Biochemist: The target is YurZ, an alkylhydroperoxidase/carboxymuconolactone decarboxylase family protein from Bacilli.

Target sequence: MSISKKEQVNHNQLFLNGKSRLKEIDPELSALFDHFVFDEVLQYTQLTIKQRMKVTLATLITMQCVNEFKIMLNAAFDIGVTPIEAKEIVYQTVRYVGLRKVFDFSQVTNDVLIKRGI

Starting minibinder: GLSDEEFDEFEARFEQILADLMQEYEELEEEEDGDEEEKQEVAEFIMFVTELSIFLAAMRANQ

In silico complex, binder last:
């Protein structure tokens, strides 16, 4: 799947907007990420926002960060990640982390879907 | 690297920022004439901040 030039420009602008807004809110926190995250994102992003969100959701399961997963999952649904995609992401991590470690993420996913009526 | 106390402080700042943004988003969702552009901008910023909080968690785990 190729990314259009318009999608690439939109990703860079969204990153710059987020960086600028975080700097206004908490400049010390913003500065923490200047050299690694901000420079890398501007230079090397080929993924769409939805693709990046899906990678992040899987990473949070692997790291066992259930609270962060819940927050990110809600945001993912807001930008158009589907319930089917979210459920598959959770299922696809089972082979790496084991069924017991995925259980909380499966429950959180179900709870979020119910609350949102989807 | 960062001390445990510095990590705790930055994590708490992320938690507060995200809590405020989630409240802002919920308030926009409750408005009958809600501004869809503003809701999208808040959702995009929630995504941005969440990704940074994940990076901070990864930094802590790897030090």
């Amino acid at each position: 799947m190729s990314i259009s030039k318009k999608e690439q420009v939109n990703h860079n602008q969204l990153f710059l907007n987020g960086k600028s807004r975080l700097k206004e809110i908490d400049p010390e926190l913003s500065a923490l990420f200047d050299h690694f995250v901000f420079d890398e994102v501007l230079q090397y992003t080929q993924l769409t926002i939805k693709q990046r969100m899906k990678v992040t959701l899987a990473t949070l399961i692997t790291m066992q960060c259930v609270n962060e997963f819940k927050i990110m999952l809600n945001a993912a649904f807001d930008i158009g990640v589907t319930p089917i995609e979210a459920k598959e992401i959770v299922y696809q991590t089972v082979r790496y982390v084991g069924l017991r470690k995925v259980f909380d993420f499966s429950q959180v996913t179900n709870d979020v879907l119910i609350k949102r009526g989807i | 690297g960062l001390s445990d106390e510095e990590f705790d402080e930055f994590e708490a700042r992320f938690e507060q920022i995200l809590a405020d943004l989630m409240q802002e988003y919920e308030e926009l969702e409750e408005e009958e004439d809600g501004d869809e552009e503003e809701k999208q901008e808040v959702a995009e910023f929630i995504m941005f901040v969440t990704e940074l909080s994940i990076f901070l968690a990864a930094m802590r785990a790897n030090q």

Structural biologist: All structures and outcomes here are computed predictions, untested by experiment.

Biochemist: What does L18F+F48V do to the starting binder?

Structural biologist: It ranks about the same, so the start remains the running best. One hydrophobic side chain grows in helix 1 and another shrinks in helix 2, but neither design docks reliably enough to interpret contacts.

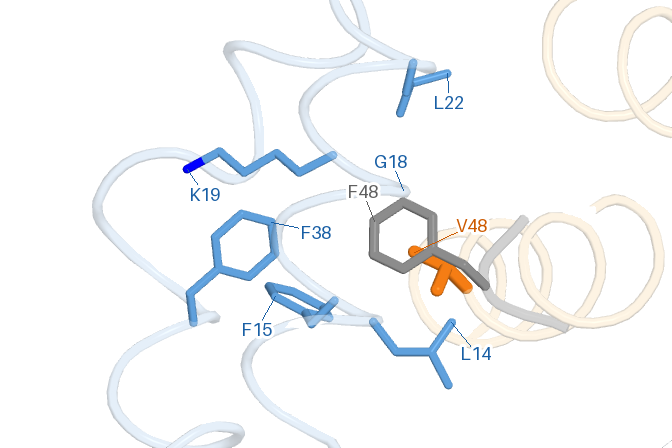
Binder mutation F48V, with the old side chain in gray, the new in orange and target residues, including F15, G18 and L22, in blue. Here and below, any dashes link polar atoms that lie close in one sampled model; only those that persist from model to model count as bonds in the text.

Biochemist: And F14Y+E44S?

Structural biologist: Predicted affinity is essentially unchanged, and the pair is dropped. Adding a hydroxyl in helix 1 and removing a negative charge in helix 2 leaves the binder's placement uncertain.

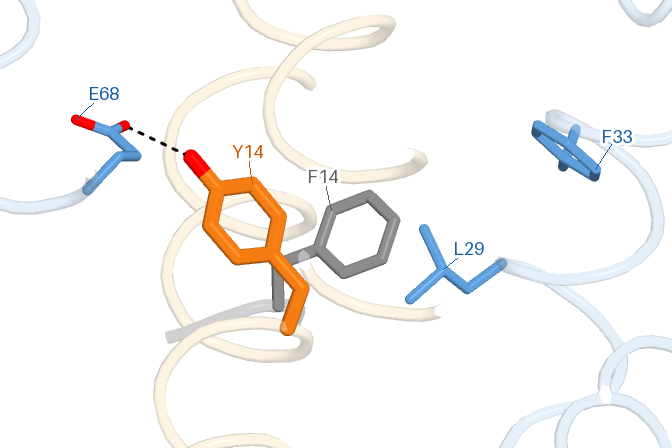
F14Y beside target L29, F33 and E68.

Biochemist: What about removing two negative charges with E24Q+E51I?

Structural biologist: Again the ranking hardly moves, so the start stays. Each helix loses a glutamate, yet no dependable binding mode emerges.

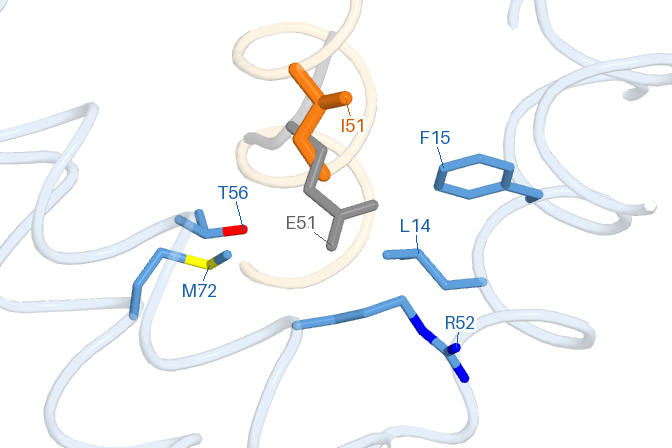
E51I with target F15, R52, T56 and M72.

Biochemist: How does R13Y+E51L fare?

Structural biologist: It ranks worse. The similar isoleucine at binder position 51 was tolerated, which casts suspicion on R13Y in helix 1, but there are no trustworthy contacts to explain the loss.

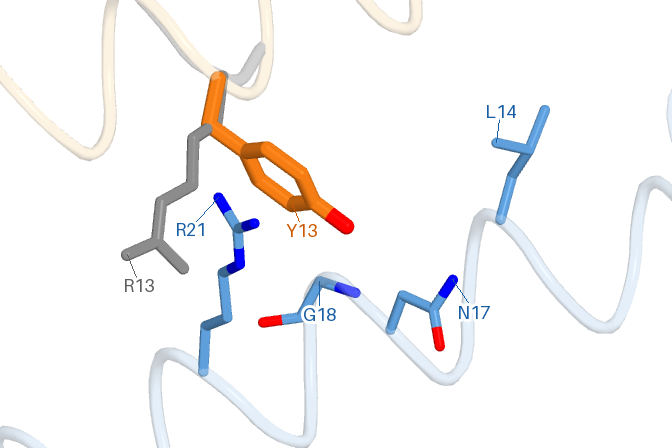
R13Y near target L14, N17, G18 and R21, with the old binder laid onto the new pose.

Biochemist: Next is E15M+Q40R.

Structural biologist: Predicted affinity increases, and this becomes the running best. The binder now takes up a defined position, with M15 in helix 1 against target I71, while R40 in helix 2 finds no consistent partner. Methionine plausibly suits that hydrophobic neighbor better than glutamate, though the mutations' effects cannot be separated.

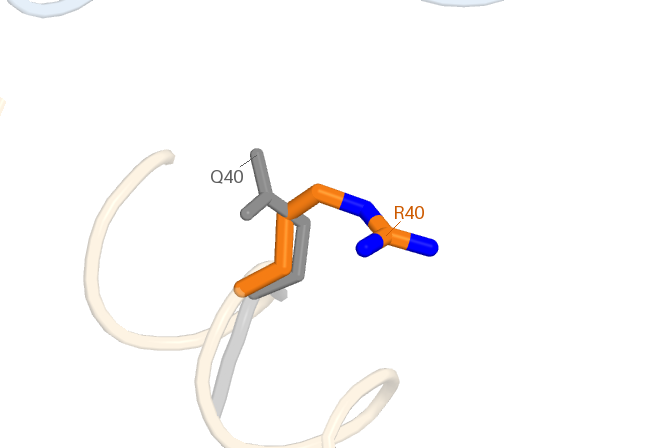
Q40R, with the old binder laid onto the new pose and no target residue close enough to draw.

Biochemist: With those carried forward, what does F10L+F14N do?

Structural biologist: The design ranks worse. In helix 1, F10 lay against target E28, L29 and L32, and F14 against target L29 and F33. The docking turns uncertain, perhaps because a smaller leucine and a polar asparagine cover this largely greasy patch poorly.

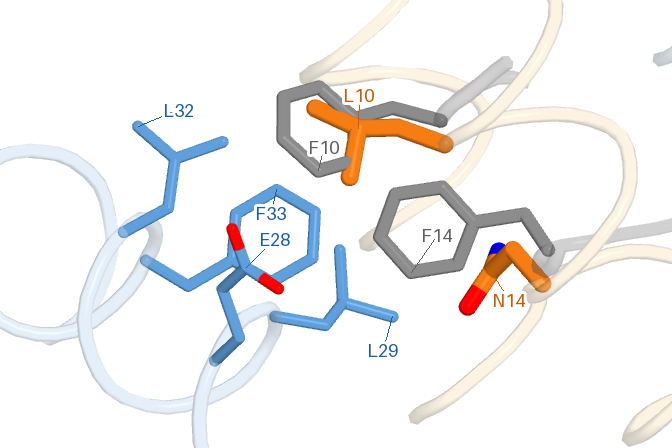
F10L+F14N with target E28, L29, L32 and F33.

Biochemist: And A43L+F48S, in helix 2?

Structural biologist: Predicted affinity decreases. Binder A43 only grazed target I79, whereas F48 rested across target F15, G18, K19 and L22. The variant has no clear placement. Glycine leaves room for a ring that serine cannot fill, a likely cost, although leucine might also crowd position 43.

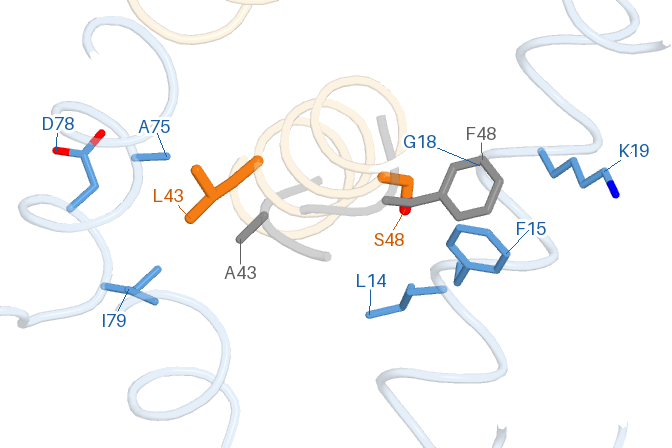
A43L+F48S with target F15, G18, K19, A75 and I79.

Biochemist: What happens with M47D+F48W?

Structural biologist: That ranks worse too. Binder M47 lay along target R52 and M53, and the modelled arrangement is now unreliable. Aspartate may be costly to bury even near an arginine, or tryptophan may be too large for the phenylalanine's site.

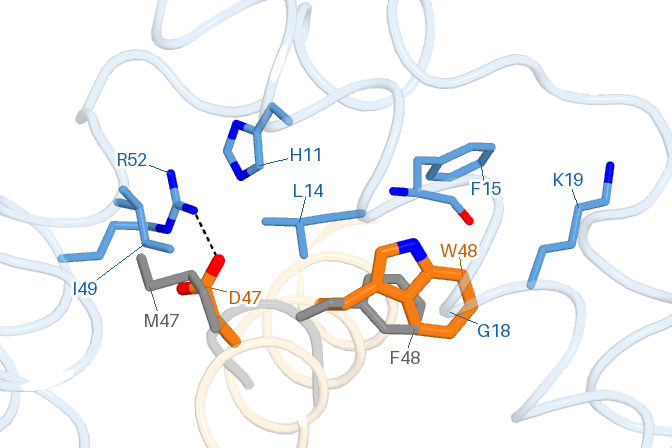
M47D+F48W with target F15, G18, I49 and R52.

Biochemist: Back in helix 1, how about R13A+F14Y?

Structural biologist: Predicted affinity decreases. Binder R13 formed salt bridges with target D26 and E28, which alanine cannot do, and tyrosine brings a hydroxyl to the position facing target L29 and F33. Either could explain why the binder no longer settles convincingly.

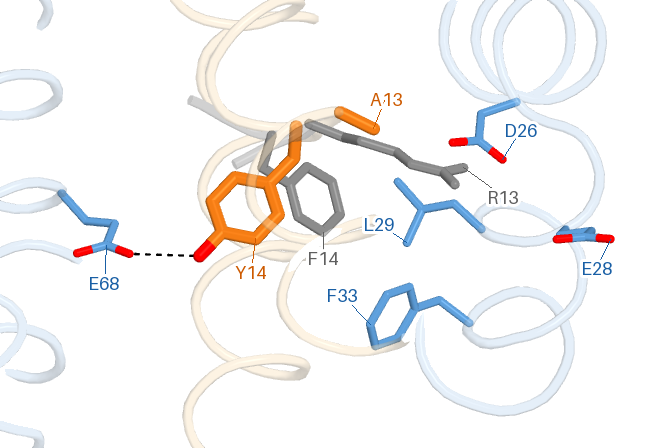
R13A+F14Y with target D26, E28, L29 and F33.

Biochemist: What comes of E44H+F45Y?

Structural biologist: It ranks worse than the running best. In helix 2, E44 touched target L14, and F45 nestled among target G18, R21, L22 and I25. The new contacts are uncertain. That mostly nonpolar niche may disfavor a hydroxyl, but the histidine could also contribute.

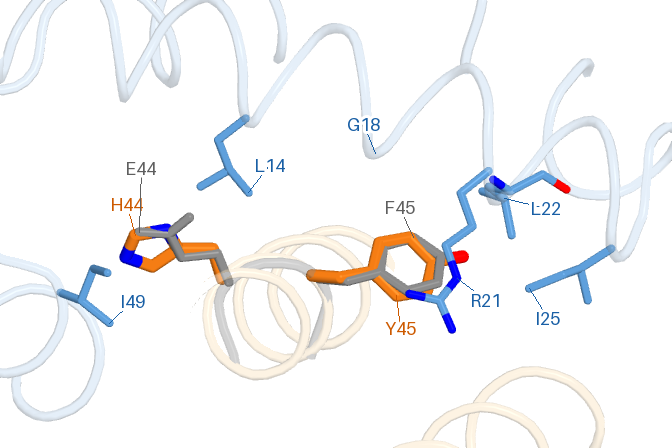
E44H+F45Y near target L14, G18, R21, L22 and I25, with the variant laid onto the earlier design's pose.

Biochemist: And R13Y+F14R?

Structural biologist: Predicted affinity decreases sharply, with no credible docking left. The binder loses the arginine that paired with target D26 and E28 and gains one where F14 met target L29 and F33. I infer a double cost, from lost salt bridges and a charge on hydrophobic surface.

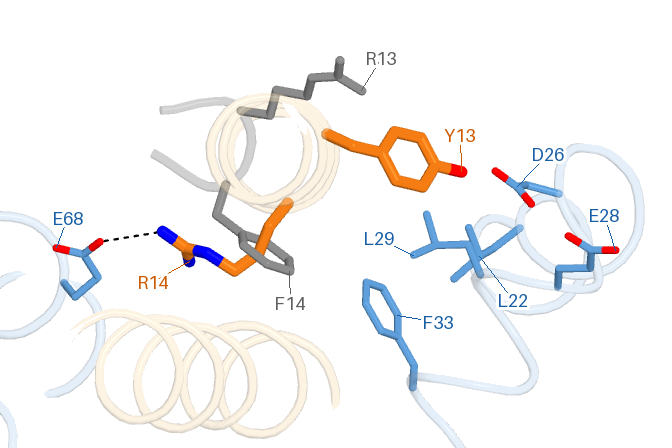
R13Y+F14R with target D26, E28, L29 and F33.

Biochemist: How does the trial of E29H+V42T turn out?

Structural biologist: It ranks far better and becomes the running best. Binder E29 had no lasting contact, but H29, in helix 1, hydrogen-bonds to target D78. Nearby, binder Y25 gains a hydrogen bond to the backbone of target N74 and leans against N74 and A75. Position 42 in helix 2 engages the target in neither design. Replacing an acid near an aspartate with a hydrogen-bond donor probably helps, though an indirect effect of T42 remains possible.

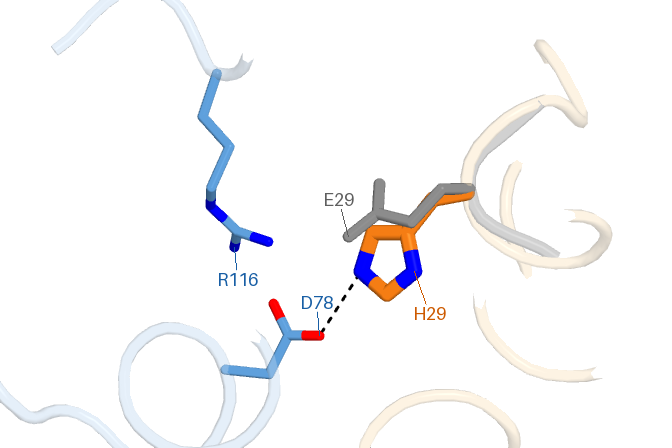
E29H near target D78 and R116, with the old binder laid onto the new pose.

Biochemist: Building on that, what does F10Y+S53L give?

Structural biologist: A large decrease in predicted affinity. Binder Y10 keeps target L29 and L32 but loses E28, and position 53 in helix 2 has no regular partner before or after. Elsewhere, binder Y25 loses its backbone hydrogen bond, while A43 and I46 part from target I79 and I71, respectively. That suggests the whole binder shifts.

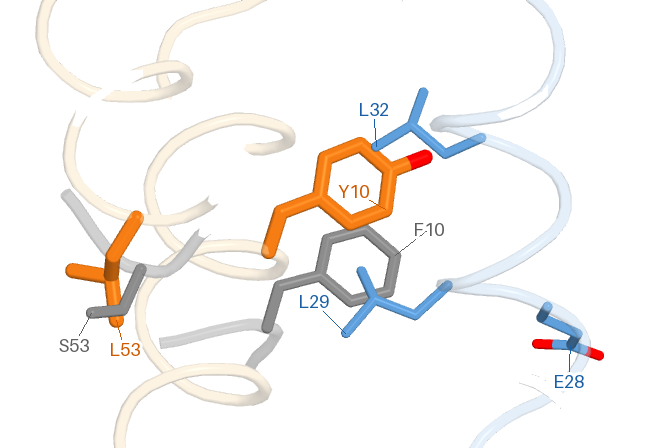
F10Y+S53L with target E28, L29 and L32.

Biochemist: What about F14I+L52F?

Structural biologist: It ranks far worse. Binder I14 reaches target L29 but no longer F33. In helix 2, L52 touched target F33 and F38, whereas F52 meets L22, L29, L32 and F33. Binder F48 also gains target F33, but Y25, A43 and M47 lose target A75, I79 and R52, respectively. Redistributing the bulk may tilt the binder, adding contacts locally while opening the interface elsewhere.

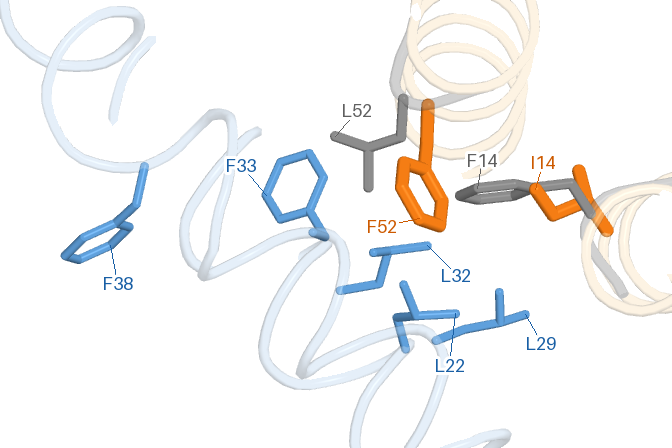
F14I+L52F with target L22, L29, L32, F33 and F38.

Biochemist: And the combination F10Y+L52F?

Structural biologist: Predicted affinity decreases steeply. Binder Y10 again loses target E28, F52 adds target L22 while keeping F33 and F38, and binder F48 loses target L14. These modest changes hardly explain so large a drop. Both mutations appear only in much poorer designs, but neither is tried alone.

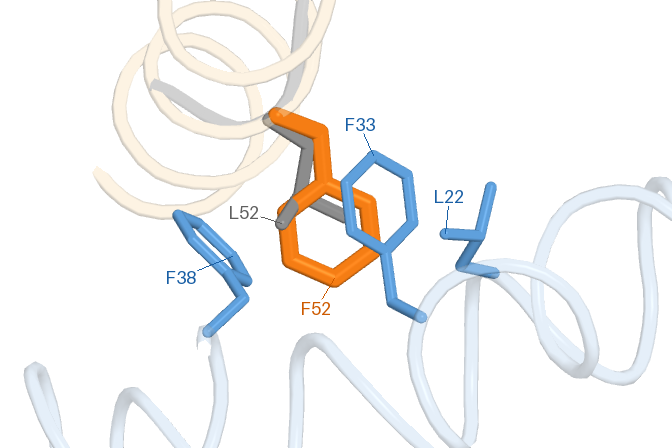
L52F with target L22, F33 and F38.

Biochemist: What does L2I+F45S do?

Structural biologist: This pair ranks far worse, and the binder's position becomes doubtful. Its L2, in a loop, touched target L32, while F45 filled the niche beside target G18, L22 and I25. Trading that ring for a small polar group seems the likelier cause.

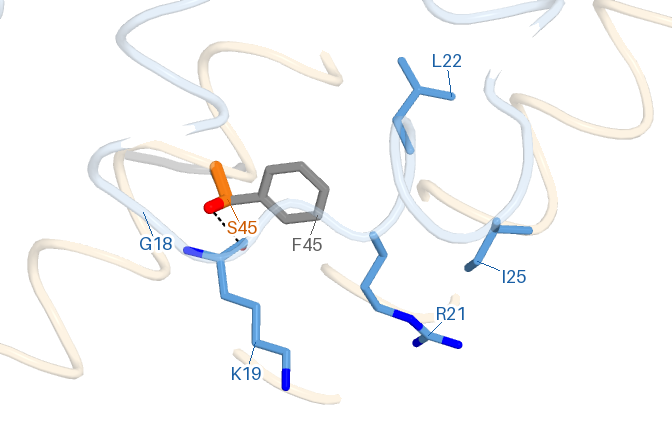
F45S with target G18, R21, L22 and I25.

Biochemist: How about F45K+M47E?

Structural biologist: There is a large decrease in predicted affinity, and the complex is poorly defined. Lysine replaces the same ring, and glutamate replaces a methionine lying among target I49, R52, M53 and M72. Both sites probably need nonpolar side chains despite their neighboring arginines, since burying a charge strips away its water.

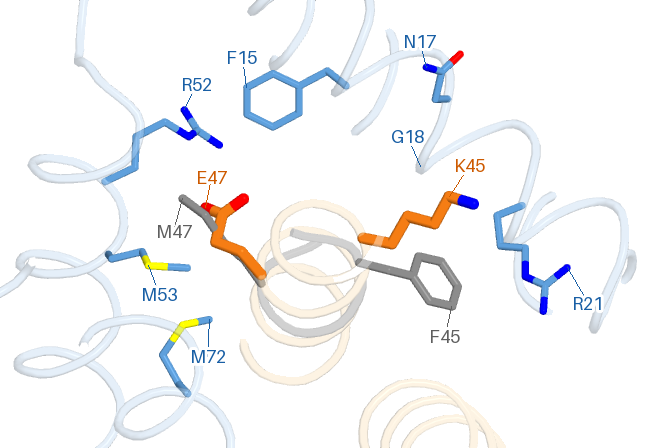
F45K+M47E with target G18, R21, R52, M53 and M72.

Biochemist: And Y25L+M47L?

Structural biologist: It ranks better, and both mutations are kept. Binder L25 still touches target N74 but gives up the tyrosine's contact with A75 and hydrogen bonds to N74 and D78. Binder L47 exchanges target I49 for T56, retaining R52, M53 and M72. Binder H29 now also presses against target D78, and I46 against target M72. A snugger fit may outweigh the lost hydrogen bonds, though neither leucine can be credited alone.

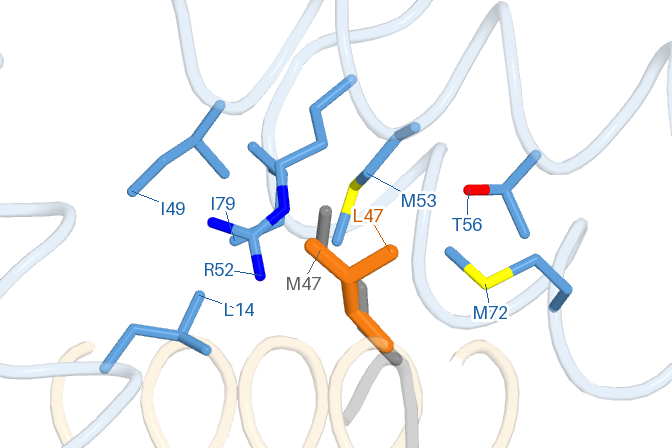
M47L with target I49, R52, M53, T56 and M72.

Biochemist: Which design is best overall?

Structural biologist: The one carrying E15M+Y25L+E29H+Q40R+V42T+M47L, which ranks far better than the start and has a confidently predicted interface.

Final sequence: GLSDEEFDEFEARFMQILADLMQELEELHEEEDGDEEEKRETAEFILFVTELSIFLAAMRANQ

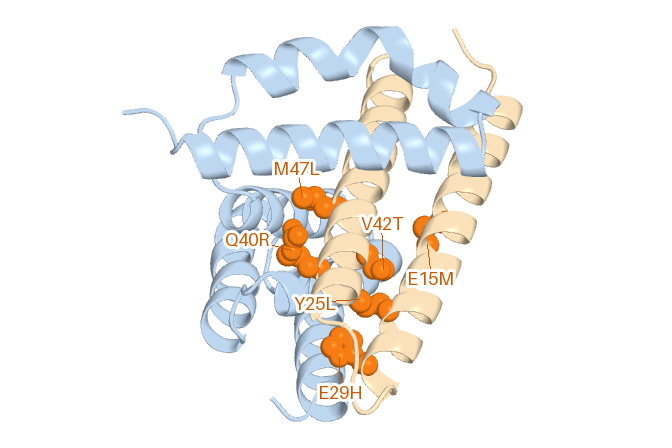
The final complex, with the target pale blue, the binder pale orange and side chains that differ from the start as orange spheres.

Biochemist: So what does this target want from a binder?

Structural biologist: The predictions favor a broad hydrophobic face across both helices, although paired mutations make individual preferences tentative. Binder F10 and F14 cover the patch formed by target L29, L32 and F33, while F45 and F48 flank target G18 and L22. Leucine or methionine at binder position 47 suits target M53 and M72. The best design also places M15 against target E68, L25 against target N74, and a small A43 against target A75 and I79.

Polar partners complete the modelled interface: binder R13 pairs with target D26 and E28, and H29 with target D78. Binder E24, E26 and E51 form salt bridges with target R21, K115 and R52, respectively, though their value in this arrangement is untested.

The predictions argue against charges at binder positions 14, 45 and 47, small polar replacements for the phenylalanines, and losing R13. They also disfavor designs with extra bulk in the established interface, such as tyrosine at 10, 14 or 45, tryptophan at 48 or phenylalanine at 52.